Designing a nanobody against an Arm DNA-binding domain

The target is an Arm DNA-binding domain-containing protein from Aliarcobacter butzleri.

Target sequence: MASINILKDIQIKQAKPKDKNYSFNDGGGLRLKVTPGGNKIWEFYYTFNGKRRETTFKSYPIVTLENARIKRDEFLDLLAKGIDPISKNKEIKQEQLIDAQGMFLNVANE

Starting nanobody, numbered sequentially along the chain: QVQLVESGGGLVQAEGSLRLSCLVSGDVDFFFQMGWYRQAPGKQREFVARIRLLGTTDYADSVRGRFTISKDNSKKTLYLQMGSLQPEDTAVYYCRLVSDITYWGQGTQVTVSS

Predicted complex (target, then binder):
């Protein structure tokens, strides 16, 4: 059986806090953590160059199940190409910041 | 606040061409996908084309070979080049940008007359 896209939106909506953190798996490394304070936080777990890594995709419901899955699938595509998603995400965010300030950087060249 | 503004729609004869543009304005922290969807009268919105993070493109079977998606990151603009248009391509075309949340444009009408 395929072990991806396991969660239903209703399960997420109805999840209640417990005394400790607990998590639901959606497959492909995507999990939803429910904290005792009632926060629902998307997490992505993967292995890169033999090392386990993890990152957060921010919180439900601002980040929907659909969007968390899209981000997971893009990160899995990066992994399939030998690219660390955390490093690539950071690189693209930095490039987008530089492009917004591009006249400053380009004009300031000596 | 992120806004997507589509342009380039209109009325065109069958077998004609149009180029749609989608300008992304506002602060987008990071985006993973950009794409085009369309909705014909009385039908559900359907996928047309997407461009993924590393530039890989996907197309609906009904448009493959006729439509080309591209982007210009420096201009924050997504394009859809539509060729060999048929009346069945008549729809409102929507730009979609996927970041932490999904953004949609208001749509641009494409009408293909026979």
């Amino acid at each position: 059986m395929a072990s991806i896209n396991i969660l239903k939106d209703i399960q997420i909506k109805q999840a209640k806090p417990k005394d400790k953190n607990y998590s639901f798996n959606d497959g492909g490394g995507l999990r939803l953590k429910v904290t005792p304070g009632g926060n629902k936080i998307w997490e992505f777990y993967y292995t890169f160059n033999g090392k386990r890594r993890e990152t957060t995709f921010k919180s439900y419901p601002i980040v929907t199940l659909e969007n968390a899955r899209i981000k997971r699938d893009e990160f899995l595509d990066l992994l399939a190409k030998g690219i660390d998603p955390i490093s690539k995400n950071k690189e693209i965010k930095q490039e987008q910041l530089i492009d917004a300030q591009g006249m400053f950087l380009n004009v300031a060249n000596e | 606040q992120v806004q997507l503004v589509e342009s380039g729609g209109g009325l065109v004869q069958a077998e004609g061409s149009l180029r749609l543009s989608c300008l992304v304005s506002g602060d987008v922290d990071f985006f993973f996908q950009m794409g085009w969807y369309r909705q014909a009268p009385g039908k559900q919105r359907e996928f047309v084309a997407r461009i993924r993070l590393l530039g890989t493109t996907d197309y609906a079977d009904s448009v493959r070979g006729r439509f080309t998606i591209s982007k210009d990151n420096s201009k924050k603009t997504l394009y859809l080049q539509m060729g060999s248009l048929q009346p069945e391509d008549t729809a409102v075309y929507y730009c979609r940008l996927v970041s932490d949340i999904t953004y949609w444009g208001q749509g641009t009408q494409v009408t293909v007359s026979s």

All structures and binding effects here are model predictions, and experiments might show something different.

What happens when the starting nanobody, our first parent, receives D29Q+R96W+D100Y? The variant is predicted to bind more weakly. In the parent, Asp29 in CDR1 forms a salt bridge with target Lys93, while in CDR3 Arg96 pairs with target Glu66 and Asp100 with target Lys58 and Lys71. The neutral replacements give up these pairings, though Tyr100 rests against target Lys58 and Val63. Lost charge, added bulk or both could be responsible.

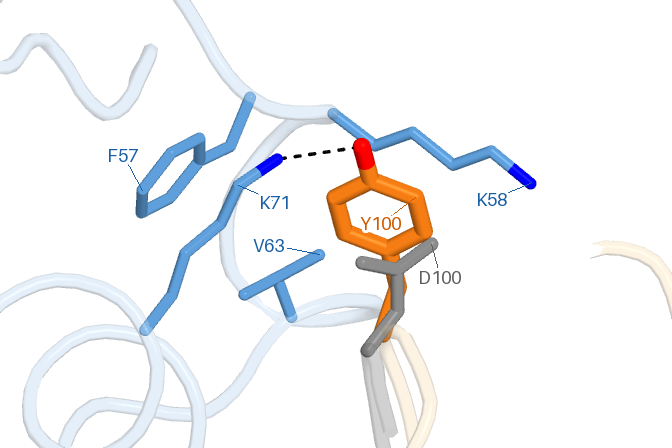
D100Y near target Lys58, Val63 and Lys71, with the old side chain gray, the new one orange and target residues blue. In every panel, a dashed line is a polar contact in that particular model; some don't hold up in repeat predictions, and the text doesn't count them.

How does F31L+Q33E+L54R fare? It is strongly disfavored by the calculation, which cannot place it reliably on the target. The parent's Gln33 donates or shares a hydrogen bond with target Glu74, and Leu54 in CDR2 lies against target Leu78 and Lys81. Glu33 and Arg54 would each face a like charge, so repulsion is plausible.

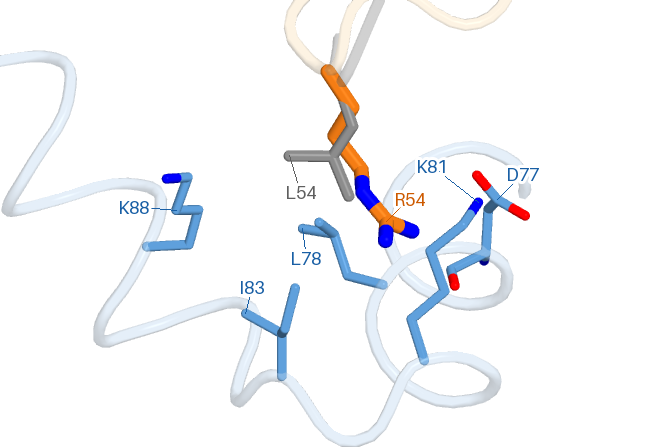
L54R laid onto the parent's pose, near target Asp77, Leu78 and Lys81.

What does F30L+Q33N+S99Y do? The predicted effect is negative. Leu30 keeps the contacts of Phe30 with target Asn89 and Ile92, and Tyr99 only grazes the target. Asn33 still touches target Ile70 but loses the hydrogen bond to Glu74, perhaps because it is shorter than glutamine. The salt bridges from binder Arg52 to target Glu74 and binder Asp100 to target Lys71 also disappear.

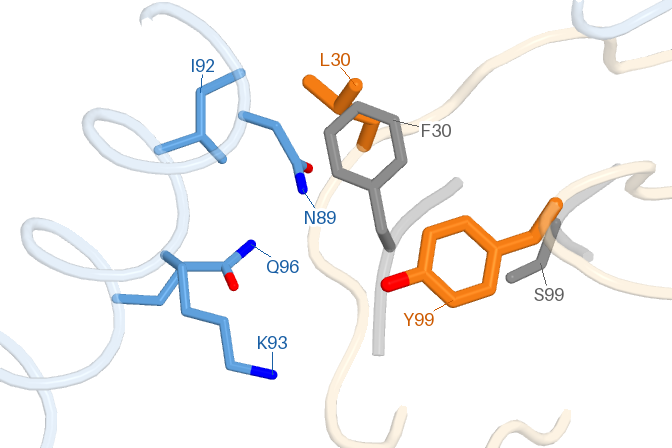
F30L and S99Y, with target Asn89, Ile92, Lys93 and Gln96.

Where does L53N+D100H+I101V lead? It gives a much poorer predicted binder, with no dependable placement. In the parent, Leu53 covers target Leu78 while its backbone bonds to Glu74, and Ile101 touches target Ile62. Reducing nonpolar surface at both sites while removing the charge of Asp100 may be too much at once.

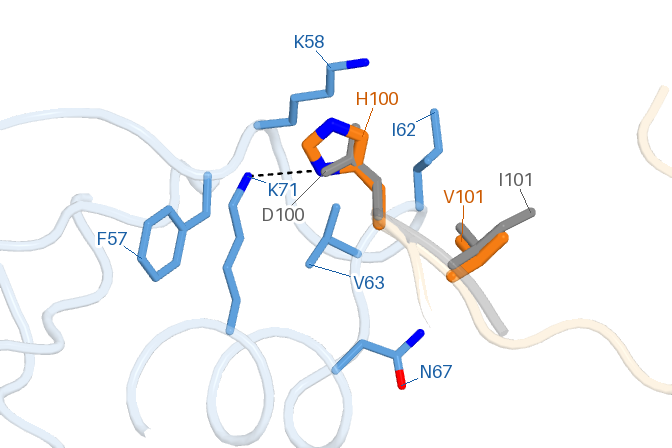
D100H and I101V near target Lys58, Ile62, Asn67 and Lys71.

And R96K+V98T+D100S? This set is predicted to be harmless, though no improvement, so the parent stays. Lys96 loses the pairing with target Glu66, Thr98 touches target Ile70 as valine did, and Ser100 keeps just the backbone hydrogen bond to target Asn67. Binder Phe31 takes over from Phe32 against target Lys71 and Phe75. The CDR3 salt bridges therefore seem dispensable here, and their loss alone may not explain the first variant.

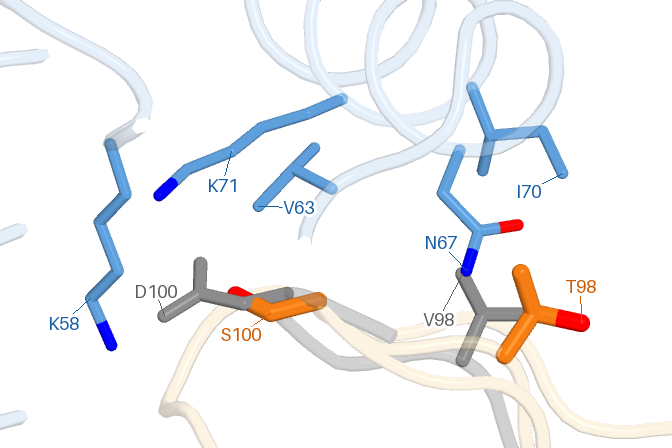
D100S and V98T near target Lys58, Asn67, Ile70 and Lys71.

What comes of R52L+V98K+S99W? The predicted effect is strongly negative, and the docking is too uncertain to read. The parent's Arg52, in CDR2, forms salt bridges with target Glu74 and Asp77, which leucine cannot do. Lys98 would also bring a charge to the nonpolar target Ile70. Either could contribute, as could the bulk of Trp99.

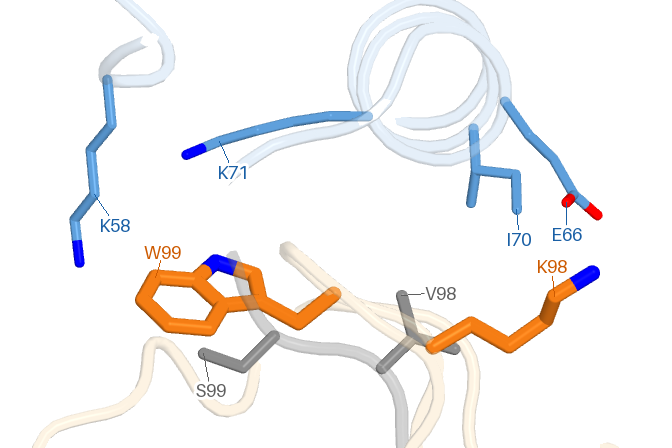
V98K and S99W near target Lys58, Glu66, Ile70 and Lys71.

How does the calculation treat F30P+L54S+V98W? Predicted binding is essentially unchanged, and the parent is kept. Pro30 still meets target Asn89 and Ile92, and Trp98 still meets Ile70. Ser54 exchanges leucine's contact with target Leu78 for hydrogen bonds to Asp77 and Lys81. These binder positions appear to accept quite different sizes.

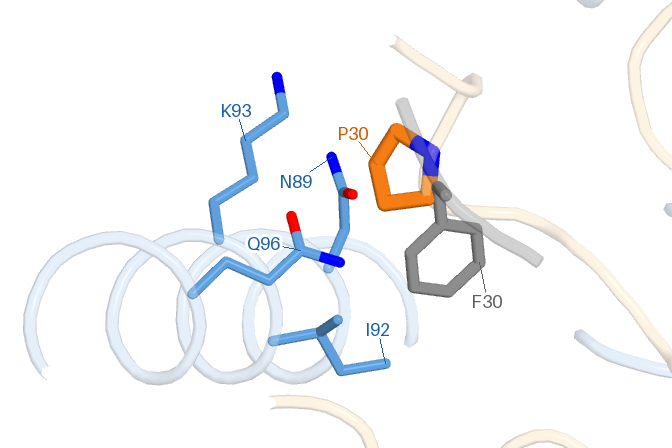
F30P beside target Asn89, Ile92, Lys93 and Gln96.

What is the effect of V28A+R52E? The pair is predicted to be harmful. Ala28 gains a backbone hydrogen bond to target Gln96, which valine only brushed. Glu52, however, sets a negative charge beside target Glu74, where arginine formed a salt bridge, and binder Gln33 loses its hydrogen bond to that same residue. The charge reversal is the likelier cause.

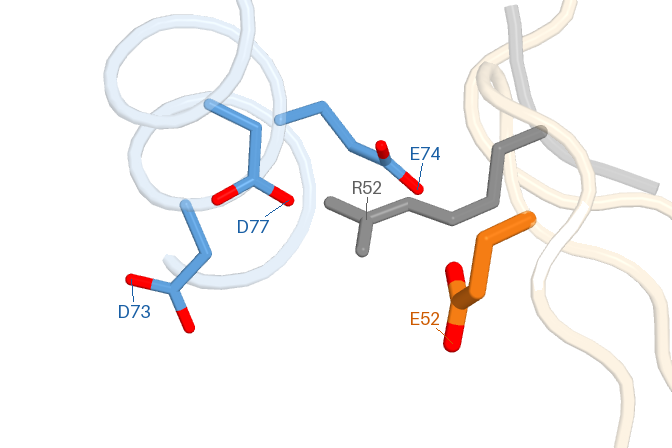
R52E facing target Asp73, Glu74 and Asp77.

What about Q33W+V98W+D100W? The variant is predicted to bind far more weakly, and no trustworthy complex emerges. Trp98 was tolerated in an earlier combination, so suspicion falls on the other mutations or on collective crowding around target Ile70 and Lys71. Trp33 also removes the amide that bonded to target Glu74.

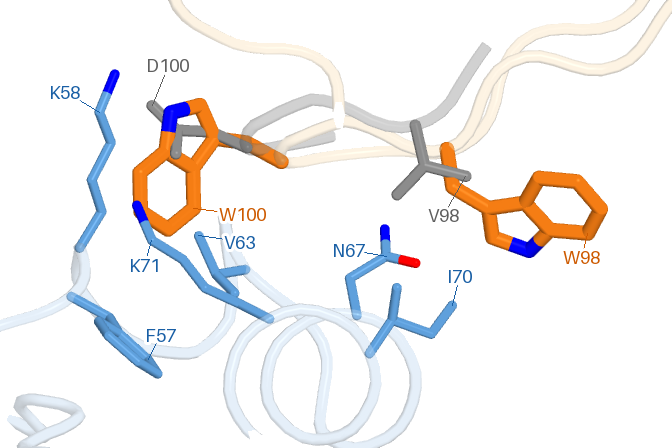
D100W and V98W near target Lys58, Val63, Ile70 and Lys71.

How does V28T+F30Y compare with the parent? It is predicted to bind about equally well and is not adopted. Tyr30 hydrogen-bonds to target Asn89 and leans on Gln96 instead of Ile92, while Thr28 stays peripheral. The nanobody shifts, bringing its framework Lys76 onto target Met103 and taking its Phe32 off target Phe75. Gains and losses seem to cancel.

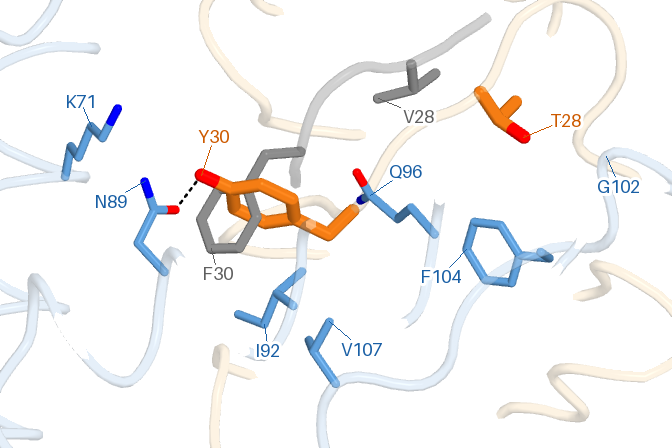
F30Y and V28T with target Asn89, Ile92, Gln96 and Phe104.

What follows from F31Y+L53P+R96I? The calculation strongly disfavors it and finds no convincing binding position. The parent's Phe31 hardly reaches the target, and the Arg96 salt bridge has already looked expendable. Pro53 is thus a natural suspect, since proline lacks a backbone NH and could disrupt the loop's hydrogen bond to target Glu74.

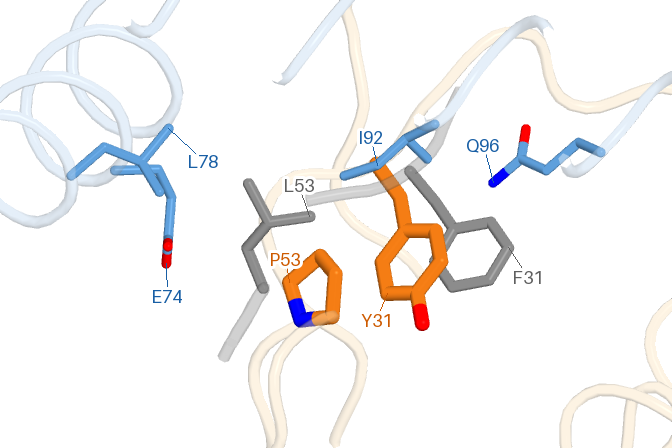
L53P and F31Y laid onto the parent's pose, near target Glu74, Leu78, Ile92 and Gln96.

And if the set is F31Y+L53N+S99F? This is a much poorer predicted binder, again without a reliable placement. Asn53 would put a polar amide where leucine covered target Leu78. The pattern suggests that Leu53 matters, although Tyr31 recurs too, and Phe99 adds bulk where serine only skimmed target Asn67.

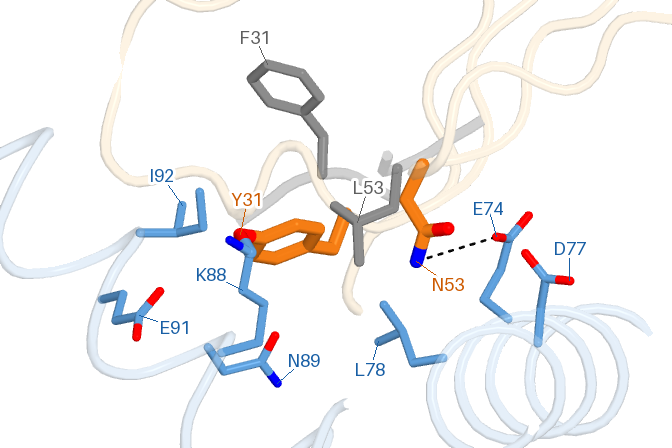
L53N and F31Y near target Glu74, Asp77, Leu78 and Ile92.

What does D29G+L54A bring? The variant is predicted to bind much more tightly and becomes the parent. Gly29 gives up the salt bridge to target Lys93, and Ala54 keeps its contact with Lys81 but leaves Leu78. The nanobody shifts, and its Leu53 now lies against target Glu74 and Phe75 as well as Leu78. Smaller side chains may let it settle more closely on this helix, though neither mutation is tested alone.

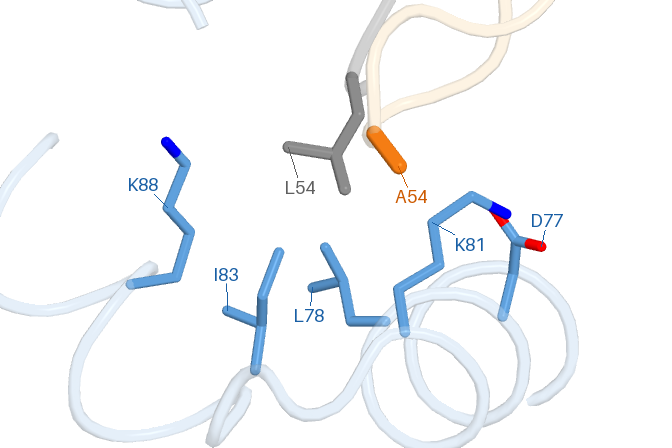
L54A near target Asp77, Leu78 and Lys81.

How does this parent respond to F30R+V98I+T102Q? The predicted effect is strongly negative. Arg30 hydrogen-bonds to target Asn89 but leaves Ile92, Ile98 stays on target Ile70, and Gln102 in CDR3 adds a bond to target Glu66 alongside the one threonine made to Asn67. Yet the binder moves, and its Phe32 and Gln33 no longer press on target Glu74. New bonds at the edges apparently cannot make up for a looser center.

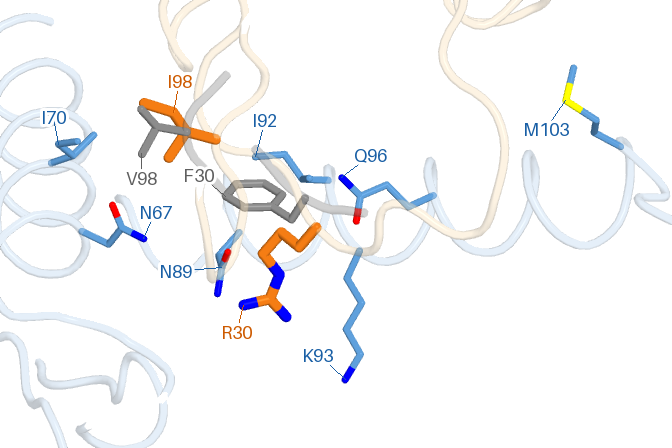
F30R and V98I with target Asn67, Ile70, Asn89 and Ile92.

What happens with R52N+L53F? The pair is predicted to be very harmful. Asn52 offers a hydrogen bond to target Asp77 in place of arginine's salt bridges. Phe53 keeps the backbone bond to target Glu74 and the contact with Leu78, but trades Phe75 for Ile92 and Val107. Binder Phe32 also leaves target Lys71 and Glu74. Both lost charge and altered fit may count.

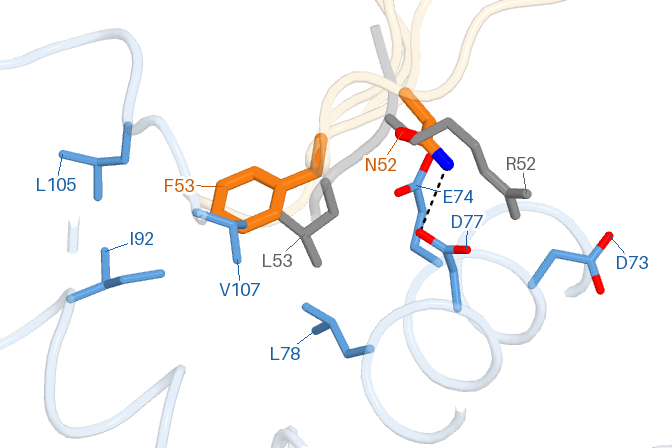
L53F and R52N near target Glu74, Asp77, Leu78, Ile92 and Val107.

How is R52H+V98H+T102K received? It is predicted to bind much more weakly. His52 hydrogen-bonds to target Glu74 but, being shorter than arginine and mostly neutral, makes no salt bridge. His98 adds a bond to target Asn67, and Lys102 pairs with target Glu66 in place of binder Arg96. The nanobody shifts and its Gln33 stops resting on target Ile70 and Glu74, again suggesting a weakened center.

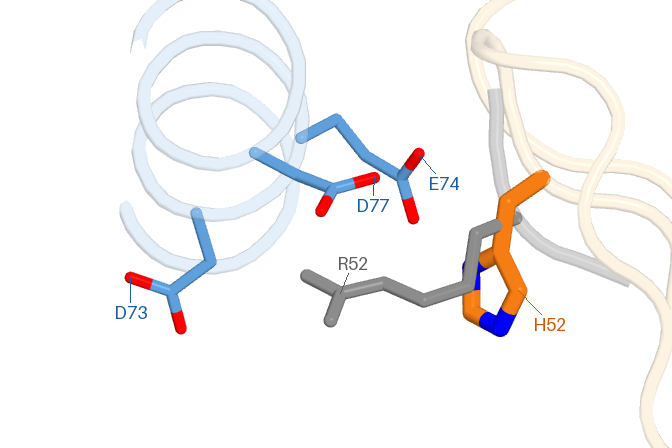
R52H facing target Asp73, Glu74 and Asp77.

What does F30L+F31V+F32L do to CDR1? The variant is favored by the calculation and is carried forward. Leu30 retains target Asn89 and Ile92 and adds Phe75, while Val31 remains marginal. Leu32 keeps target Lys71 but lets go of Glu74 and Phe75, and the binder's Arg96 salt bridge is lost. Aliphatic side chains may fit here more easily than rings, but the contacts do not clearly explain the gain.

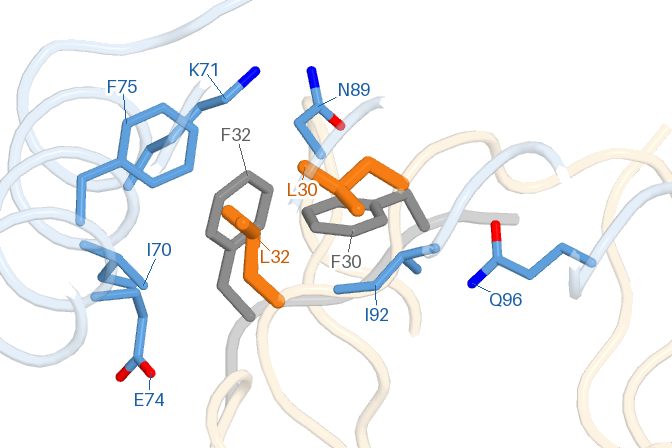
F30L and F32L near target Lys71, Glu74, Phe75, Asn89 and Ile92.

Where does Q33G+T56R+D100N leave the design? It is a far poorer predicted binder. Gly33 has no side chain to meet target Ile70 and Glu74, and Arg56 in CDR2 brings a positive charge close to target Lys81, which threonine only grazed. Asn100 keeps just the backbone bond to target Asn67. Since Ser100 was tolerated with the same reduced contact, Gly33 and Arg56 are the likelier causes.

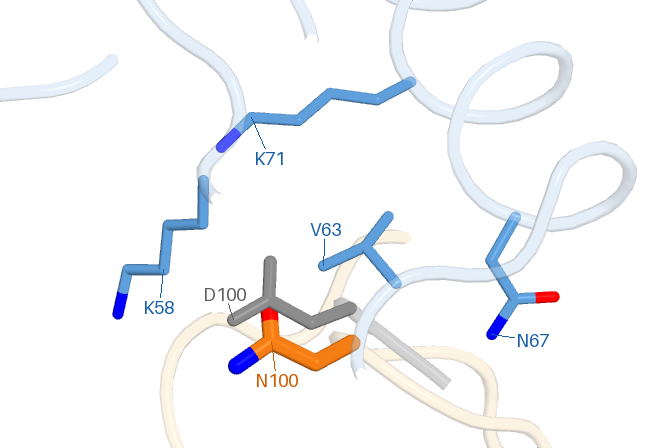
D100N near target Lys58, Val63, Asn67 and Lys71.

What is the result of M34E+T57I+S99N? These mutations are together predicted to be helpful and are kept. None of the new residues, in CDR1, CDR2 and CDR3 respectively, touches the target consistently. Elsewhere, binder Leu32 gains target Ile70 and Glu74, Thr56 hydrogen-bonds to target Lys81, and Arg52 loses its salt bridge to target Asp77. An indirect effect on loop shape is possible, but the cause is unclear.

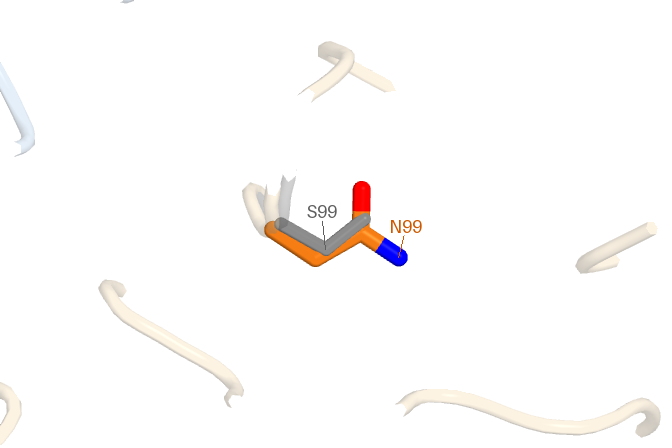
S99N, with no target residue close enough to be drawn.

This variant is the best overall. It carries D29G+F30L+F31V+F32L+M34E+L54A+T57I+S99N, has a confidently modelled interface and is predicted to bind much more tightly than the starting nanobody.

Final sequence: QVQLVESGGGLVQAEGSLRLSCLVSGDVGLVLQEGWYRQAPGKQREFVARIRLAGTIDYADSVRGRFTISKDNSKKTLYLQMGSLQPEDTAVYYCRLVNDITYWGQGTQVTVSS

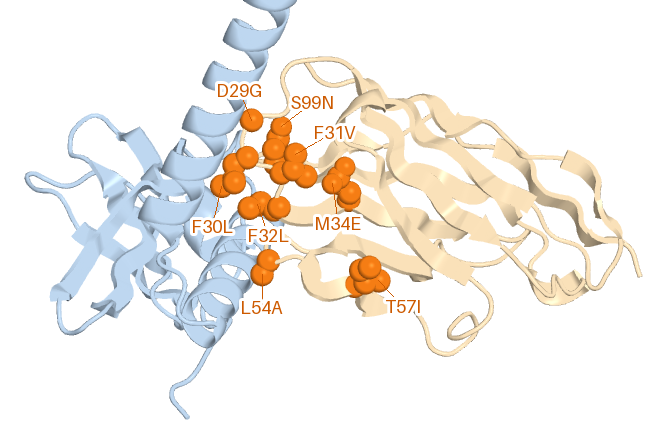
The final complex, with the target pale blue, the binder pale orange and side chains that differ from the start as orange spheres.

What, then, does this target want? The predictions favor a close fit along its helix from Ile70 to Lys81, centered on Glu74. That acid is met by the positive charge of binder Arg52, the amide of Gln33 and the backbone of Leu53, whose nonpolar side chain covers target Phe75 and Leu78. Every variant replacing one of these binder residues is disfavored, although each also carries other mutations.

Around this center, the predictions favor modest side chains on the binder: glycine at 29, leucine at 30 and 32, valine at 31 and alanine at 54. In CDR3, Val98 and Ile101 cover target Ile70 and Ile62, while Thr102 and the backbone of Asp100 bond to target Asn67. The outlying salt bridges from binder positions 29, 96 and 100 appear optional. The predictions argue against acids facing target Glu74, positive charges beside target Lys81, aromatic rings at binder positions 99 and 100, and any new peripheral contact that comes at the expense of the central fit.